# Mutating a minibinder against a Nitrososphaerota ACT domain-containing protein

The target was an ACT domain-containing protein from Nitrososphaerota.

Target sequence: MKRKYLVLVEAYFQPNILEKLVGFLRRRNYEYRRLTFTKISDEHAVIIFEVSCNDYELEQLMKNYQGFPEVIKVEFCKTLEDVSALELSEEVVHLSKNIL

Starting binder: GKKEKLIVRIYKFPNGPTIYIFELIDSDDDEDLDDDELLKILRNIANNGDPNDDVEPKSDDEDDDEELKKWVKLALKVIKRAKKKLQ

Predicted complex (target, then binder):
């Protein structure tokens, strides 16, 4: 049974980190969306994406990602709705777009 | 076969991170994005980190999708929690 999962990856930053993570998803034909990338420092990055897969495929994704030496931690949760229900009230969000 | 188009959205926060959101969508256009080309684009963006220097990224400031706003807020929370854990 396919479900939507949110996958959160914390990794050491390296030039090919996105290539490795996305390459795996495409080679194994995972259905993924909204792959989000941020460098949180010169040494670390966060990658977040939504994947549609069954529990076995998710387990395989998690195991394979944790096998990459660059990956520090891999987490998952069910949906954006689950995570947004844990919203912190004190957090201030600034949204801006830079257009060159 | 299926054709894909890559959309890159860039959110730059004055006191915070720059967040890149990559979305693959189905397209009937003549832009056919294969796996090797996609991965090369992702590698280049990850390496440059800040596209202001040499490439004007396609930013969509007219995007008012409520789901996308929720996603960006989620990303910010995850990033904040990740920074806290790495200290």
């Amino acid at each position: 049974m396919k479900r939507k999962y949110l996958v959160l990856v914390e990794a050491y930053f390296q030039p090919n980190i996105l290539e490795k993570l996305v390459g795996f998803l495409r080679r194994r034909n995972y259905e993924y969306r909204r792959l989000t990338f941020t460098k949180i420092s010169d040494e670390h990055a966060v990658i977040i994406f939504e994947v549609s897969c069954n529990d076995y495929e998710l387990e395989q994704l998690m195991k394979n990602y944790q096998g990459f030496p660059e990956v520090i931690k891999v987490e998952f949760c069910k949906t954006l709705e689950d995570v947004s229900a844990l919203e912190l009230s004190e957090e201030v969000v600034h949204l801006s777009k830079n257009i060159l | 076969g299926k054709k894909e188009k890559l959309i890159v959205r860039i959110y730059k926060f004055p006191n915070g991170p720059t967040i890149y959101i990559f979305e693959l969508i189905d397209s009937d256009d003549d832009e056919d994005l294969d796996d090797d080309e996609l991965l090369k684009i992702l590698r280049n963006i990850a390496n440059n980190g800040d596209p202001n220097d040499d490439v004007e990224p396609k930013s969509d400031d007219e995007d008012d999708d409520e789901e996308l706003k929720k996603w960006v807020k989620l990303a910010l929370k995850v990033i904040k929690r990740a920074k806290k854990k790495l200290q």

Nothing was measured in a lab: the structures and the effect of every change were computed.

## The binder's strands and their neighbours

Given Glu4 to Asp and Lys12 to Leu, the model expected greatly diminished binding. In the binder's first strand, Glu4 had formed a salt bridge with target Arg26, while Lys12 only grazed target Asn98. The shorter Asp may have fallen short of the arginine, but the variant could not be placed reliably, so the starting design remained the parent.

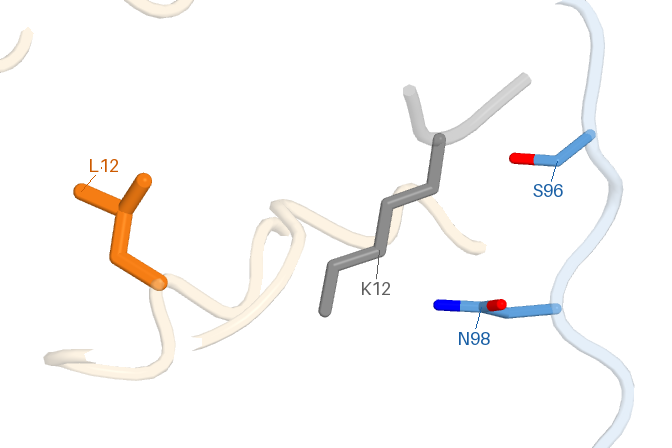
Lys12 to Leu, overlaid on the parent's pose near target Ser96 and Asn98, with the old side chain gray, the new one orange and target residues blue. Throughout, dashed lines are the polar contacts of just the one model drawn; some don't hold up in repeat predictions, and the text doesn't count them.

Introducing Leu24 to Arg, Asp35 to Glu, Pro57 to Glu and Lys77 to Arg was predicted to weaken binding. Binder Arg24 added hydrogen bonds to the backbone of target Tyr32 and Arg33. However, the pose shifted, and binder positions 4 and 35 both lost their salt bridges to target Arg26, which may have outweighed the gain.

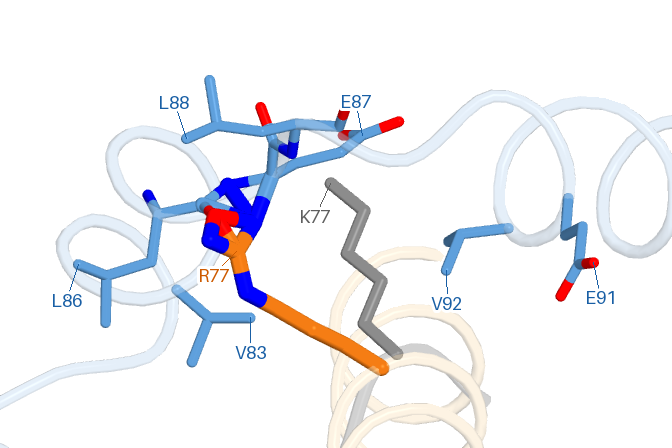
Lys77 to Arg near target Val83, Leu86 and Leu88.

With Leu24 to Phe and Ile79 to Tyr adopted, the binder was predicted to bind more tightly. On its second strand, Phe24 kept the contact with target Tyr32, reached target Leu35 and made a backbone hydrogen bond to target Arg33. The larger ring plausibly filled that hydrophobic patch better. On helix 2, Tyr79 still lay against target Thr38 and Ile40 but lost Val46. The pose moved too, and both mutations went into the new parent.

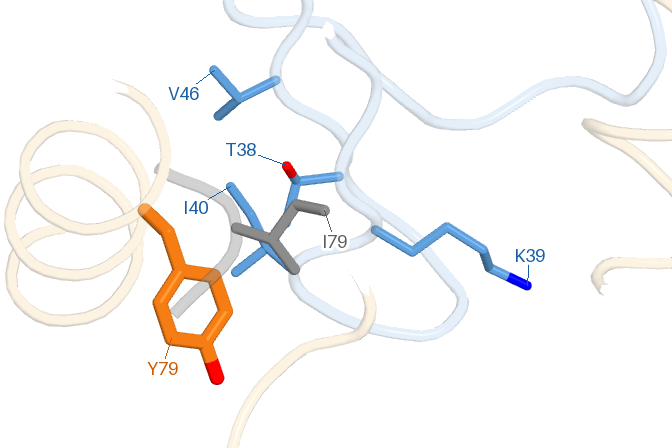
Ile79 to Tyr beside target Thr38, Ile40 and Val46.

The modelled grip loosened with Ile7 to Thr, Arg9 to Tyr and Glu23 to Asp. Binder Asp23 kept the salt bridges to target Arg33 and Arg34, while Tyr9 replaced a charge repulsion with target Arg34 by packing against target Leu95. Those changes looked harmless, though binder Phe24 lost target Leu35 and binder Ala46 lost target Phe37.

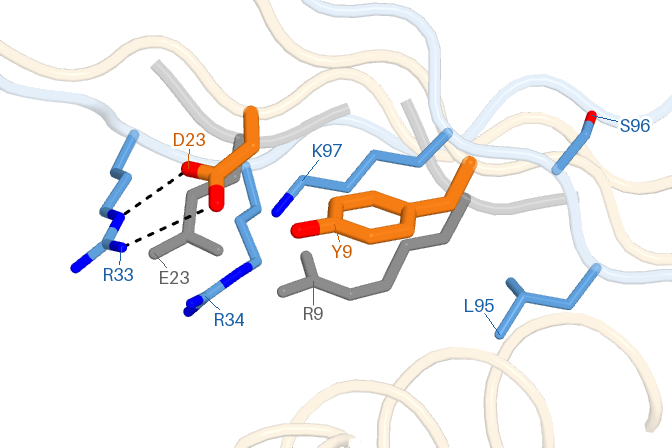
Glu23 to Asp and Arg9 to Tyr, with target Arg33, Arg34 and Leu95.

Asn15 to Phe, Pro17 to Leu and Phe24 to Ser together were predicted to weaken binding severely, and gave no dependable complex. Binder Pro17 had rested on target Thr38, and Phe24 on target Tyr32 and Leu35. A small, polar serine would leave that patch uncovered, although losing the proline could also have disturbed the start of the strand.

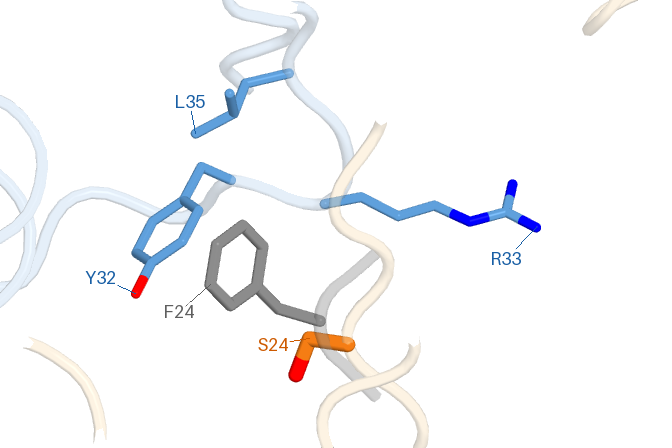
Phe24 to Ser, overlaid on the parent's pose by target Tyr32, Arg33 and Leu35.

For Tyr20 to Leu, Phe24 to Arg, Glu31 to Met and Lys80 to Arg, the model expected much poorer binding. It found no convincing pose. Binder positions 31 and 80 had made no lasting contact, so suspicion fell on the two aromatics: Tyr20 had lain against target Phe37, and Arg24 would put a charge beside target Leu35.

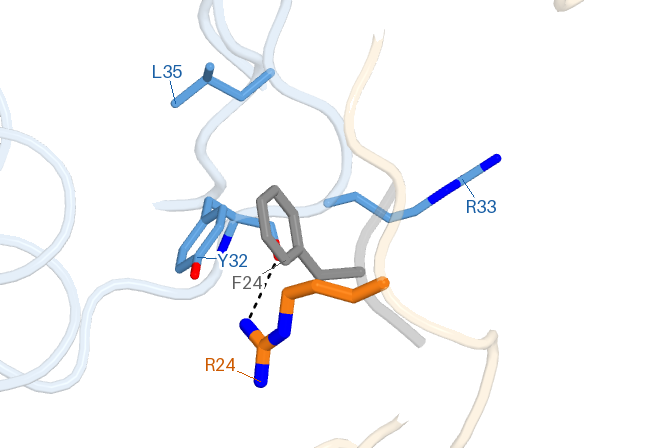
Phe24 to Arg next to target Tyr32, Arg33 and Leu35.

## Helix 2 and the target's C-terminal stretch

When Lys2 to Arg, Ile21 to Thr, Ala82 to Val and Lys85 to Arg were introduced, predicted binding improved. Binder Val82 offered target Ile40 more hydrophobic surface than alanine had. Arg85 kept the salt bridge to target Glu10 and, in this model, avoided the repulsion from target Lys73. These gains may have offset Thr21's lighter contact with the target strand and Arg2's closeness to target Arg26. All four were carried forward.

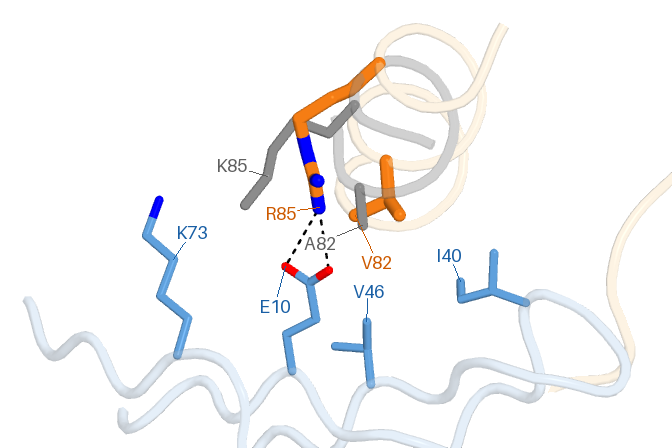
Ala82 to Val and Lys85 to Arg, with target Glu10, Ile40, Val46 and Lys73.

The variant with Phe13 to Leu and Tyr20 to Leu was predicted to bind far more loosely. Binder Phe13 had touched target Val92, and Tyr20 had met target Phe37 through both backbone and side chain. Leucine can make the same backbone bonds but lacks a flat ring. Leu20 had now appeared twice without a credible pose, though never alone.

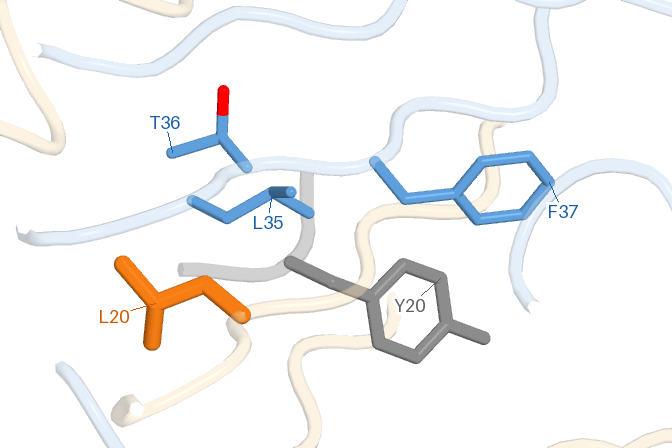
Tyr20 to Leu opposite target Leu35, Thr36 and Phe37.

With Leu6 to Glu and Lys77 to His, the predicted grip loosened sharply. Binder Leu6 had packed against target Leu100 and hydrogen bonded to its backbone, and Glu6 did neither. His77 kept target Leu86 and added Leu88, so the charge at a hydrophobic position on the first strand seemed the likelier culprit. The binder's Glu4 also lost its salt bridge to target Arg26.

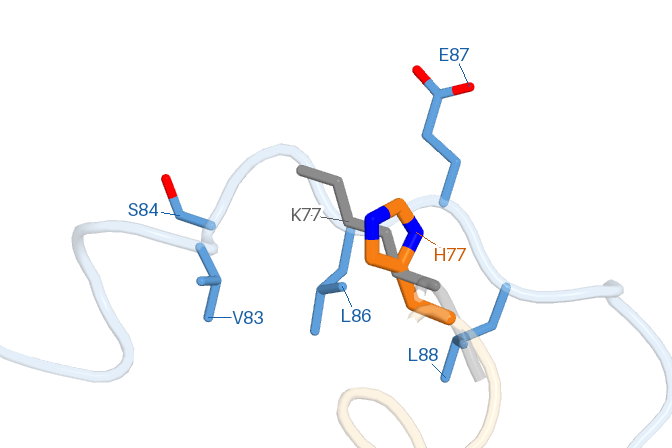
Lys77 to His near target Val83, Leu86 and Leu88.

Computationally, Phe13 to Gln with Leu33 to Met weakened binding. Binder Met33 touched target Leu100 as leucine had, but polar Gln13 only brushed target Val92. Backbone hydrogen bonds from the first strand to target His94 and Ser96 also disappeared, suggesting that the ring had helped hold this stretch in place.

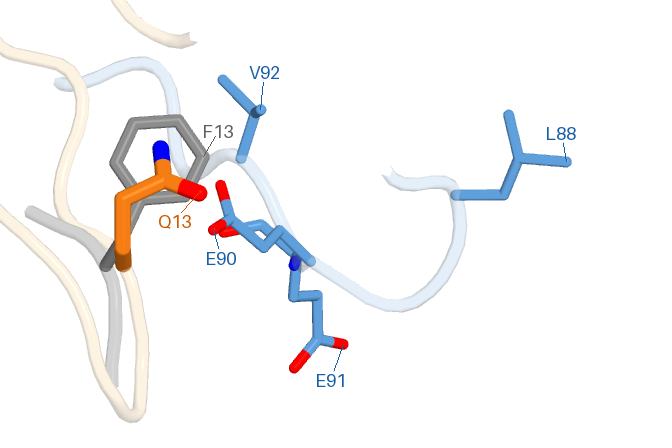
Phe13 to Gln beside target Leu88, Glu90, Glu91 and Val92.

## The target's helix and sheet face

Given Glu4 to Val, Ile19 to Leu and Leu68 to Ile, the model expected improved binding. Binder Val4 traded the salt bridge to target Arg26 for packing, so that ion pair was apparently dispensable. Leu19 spanned target Thr36 and Thr38, where isoleucine had reached only Thr38, and Ile68 settled against target Arg34, which leucine had merely skimmed. Threonine and arginine both offer nonpolar carbons, which may explain the gain. This variant became the parent.

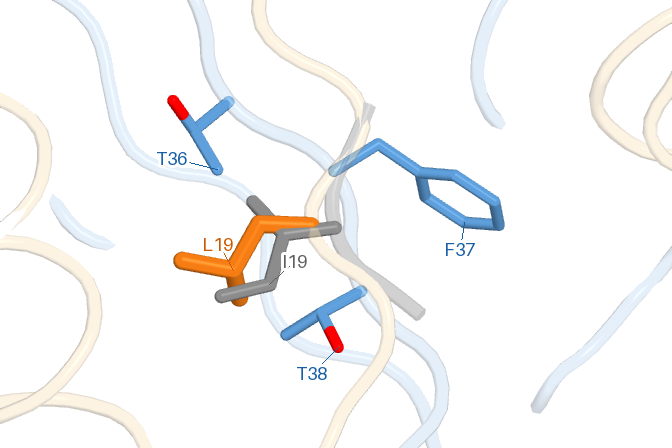
Ile19 to Leu across from target Thr36, Phe37 and Thr38.

Putting in Phe13 to Tyr, Pro17 to Phe, Leu39 to Met and Leu68's replacement, Ile68, to Ala reduced predicted binding. On helix 1, binder Met39 kept leucine's contacts with target Glu19, Val22 and Gly23. Tyr13 exchanged target Leu88 for Glu91, Phe17 found no steady partner, and Ala68 hardly reached target Arg34. Thinner hydrophobic packing at positions 13 and 68 was a plausible cause.

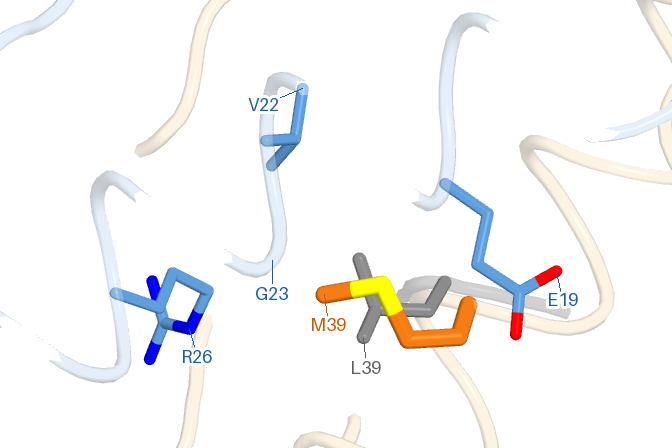
Leu39 to Met against target Glu19, Val22, Gly23 and Arg26.

Once Glu56 to Asp, Asp60 to Gly and Lys73 to Ala were made, the binder was expected to bind much more loosely, with no trustworthy pose. The two binder loop residues had no stable target contacts, and its Lys73 only skirted target Val83 and Leu86. The contacts did not explain the drop.

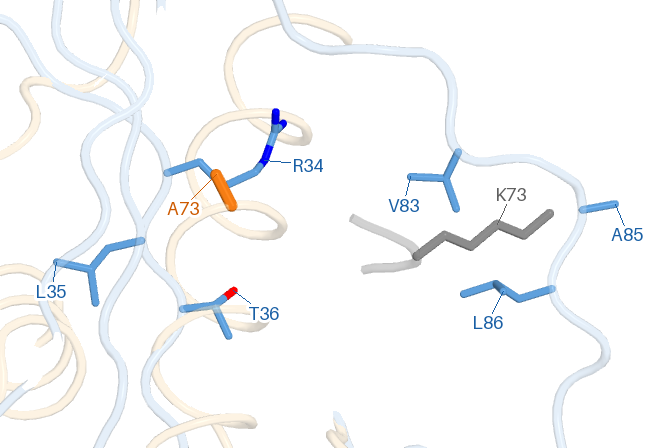
Lys73 to Ala, overlaid on the parent's pose with target Arg34, Val83 and Leu86.

The modelled grip neither tightened nor loosened appreciably with Asp60 to Ile and Tyr79 to Ile. Binder Ile60 just grazed target Leu95, and Ile79 packed against target Thr38 and Ile48 instead of Ile40. Position 79 seemed to accept either side chain, hinting that Phe24 had mattered more in the earlier gain. The parent was kept.

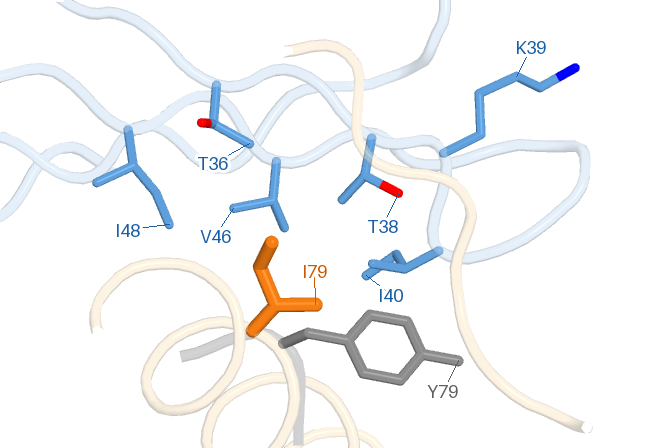
Tyr79 to Ile among target Thr38, Ile40, Val46 and Ile48.

Glu67 to Asp, Lys70 to Glu and Ala75 to Met, all on helix 2, were predicted to weaken binding drastically. Binder positions 67 and 70 had made little or no contact, but Ala75 sat directly against target Thr36. Methionine may have been too bulky for that gap, though there was no reliable pose to confirm it.

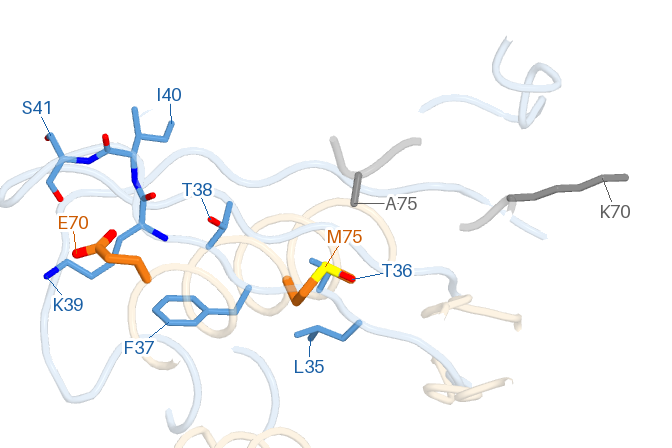
Ala75 to Met and Lys70 to Glu, overlaid on the parent's pose near target Thr36, Phe37 and Thr38.

With Arg9 to Thr, Tyr11 to Lys, Lys12 to Phe and Leu19 to Gln, the model expected diminished binding. Binder Gln19 kept both threonine contacts and added a hydrogen bond to target Thr38. However, the three mutated first-strand positions all lost touch with the target, including the backbone bond from position 12 to target Val93, which probably cost more.

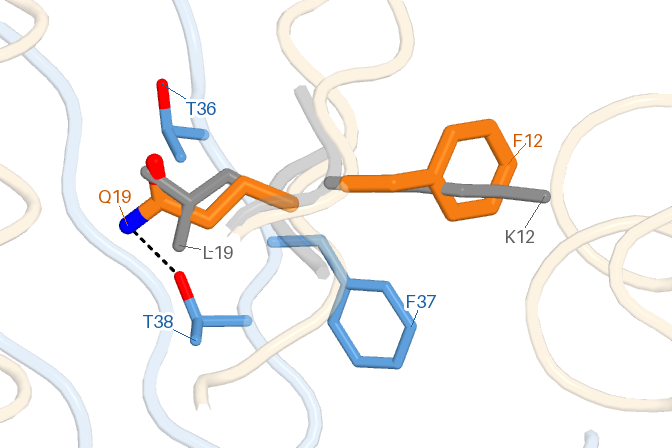
Leu19 to Gln and Lys12 to Phe, with the parent overlaid on the variant's pose by target Thr36, Phe37 and Thr38.

## The interface as a whole

The best design was the parent that Val4, Leu19 and Ile68 completed, also carrying Arg2, Thr21, Phe24, Tyr79, Val82 and Arg85. It had a confidently modelled interface and was predicted to bind far better than the start.

Final binder: GRKVKLIVRIYKFPNGPTLYTFEFIDSDDDEDLDDDELLKILRNIANNGDPNDDVEPKSDDEDDDEEIKKWVKLALKVYKRVKKRLQ

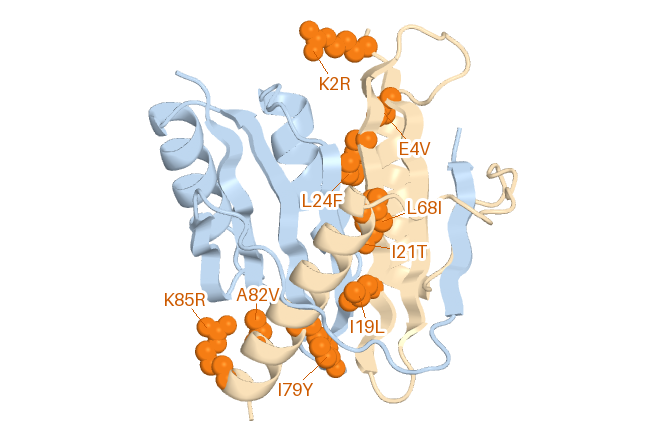
The final complex, with the target pale blue, the binder pale orange and side chains that differ from the start as orange spheres.

Every mutation came in company, so individual preferences remained inferences. The predictions favored a binder strand paired with target Arg33, Leu35 and Phe37, with aromatics at binder positions 20, 22 and 24 and an acid at 23 facing target Arg33 and Arg34. Against the target's helix, they favored binder leucines at 38, 39 and 42, flanked by salt bridges from binder Asp35 to target Arg26 and binder Arg43 to target Glu19.

On the target's sheet face, the favored binder had Trp71 making broad contact, a small Ala75, hydrophobic side chains at 19, 68, 79 and 82, and Arg85 paired with target Glu10. Its first strand held the target's C-terminal stretch through Phe13 and the backbone of Lys12. The predictions argued against replacing the rings at binder positions 13, 20 and 24, putting a charge at 6, adding bulk at 75, or giving up the first strand's backbone pairing.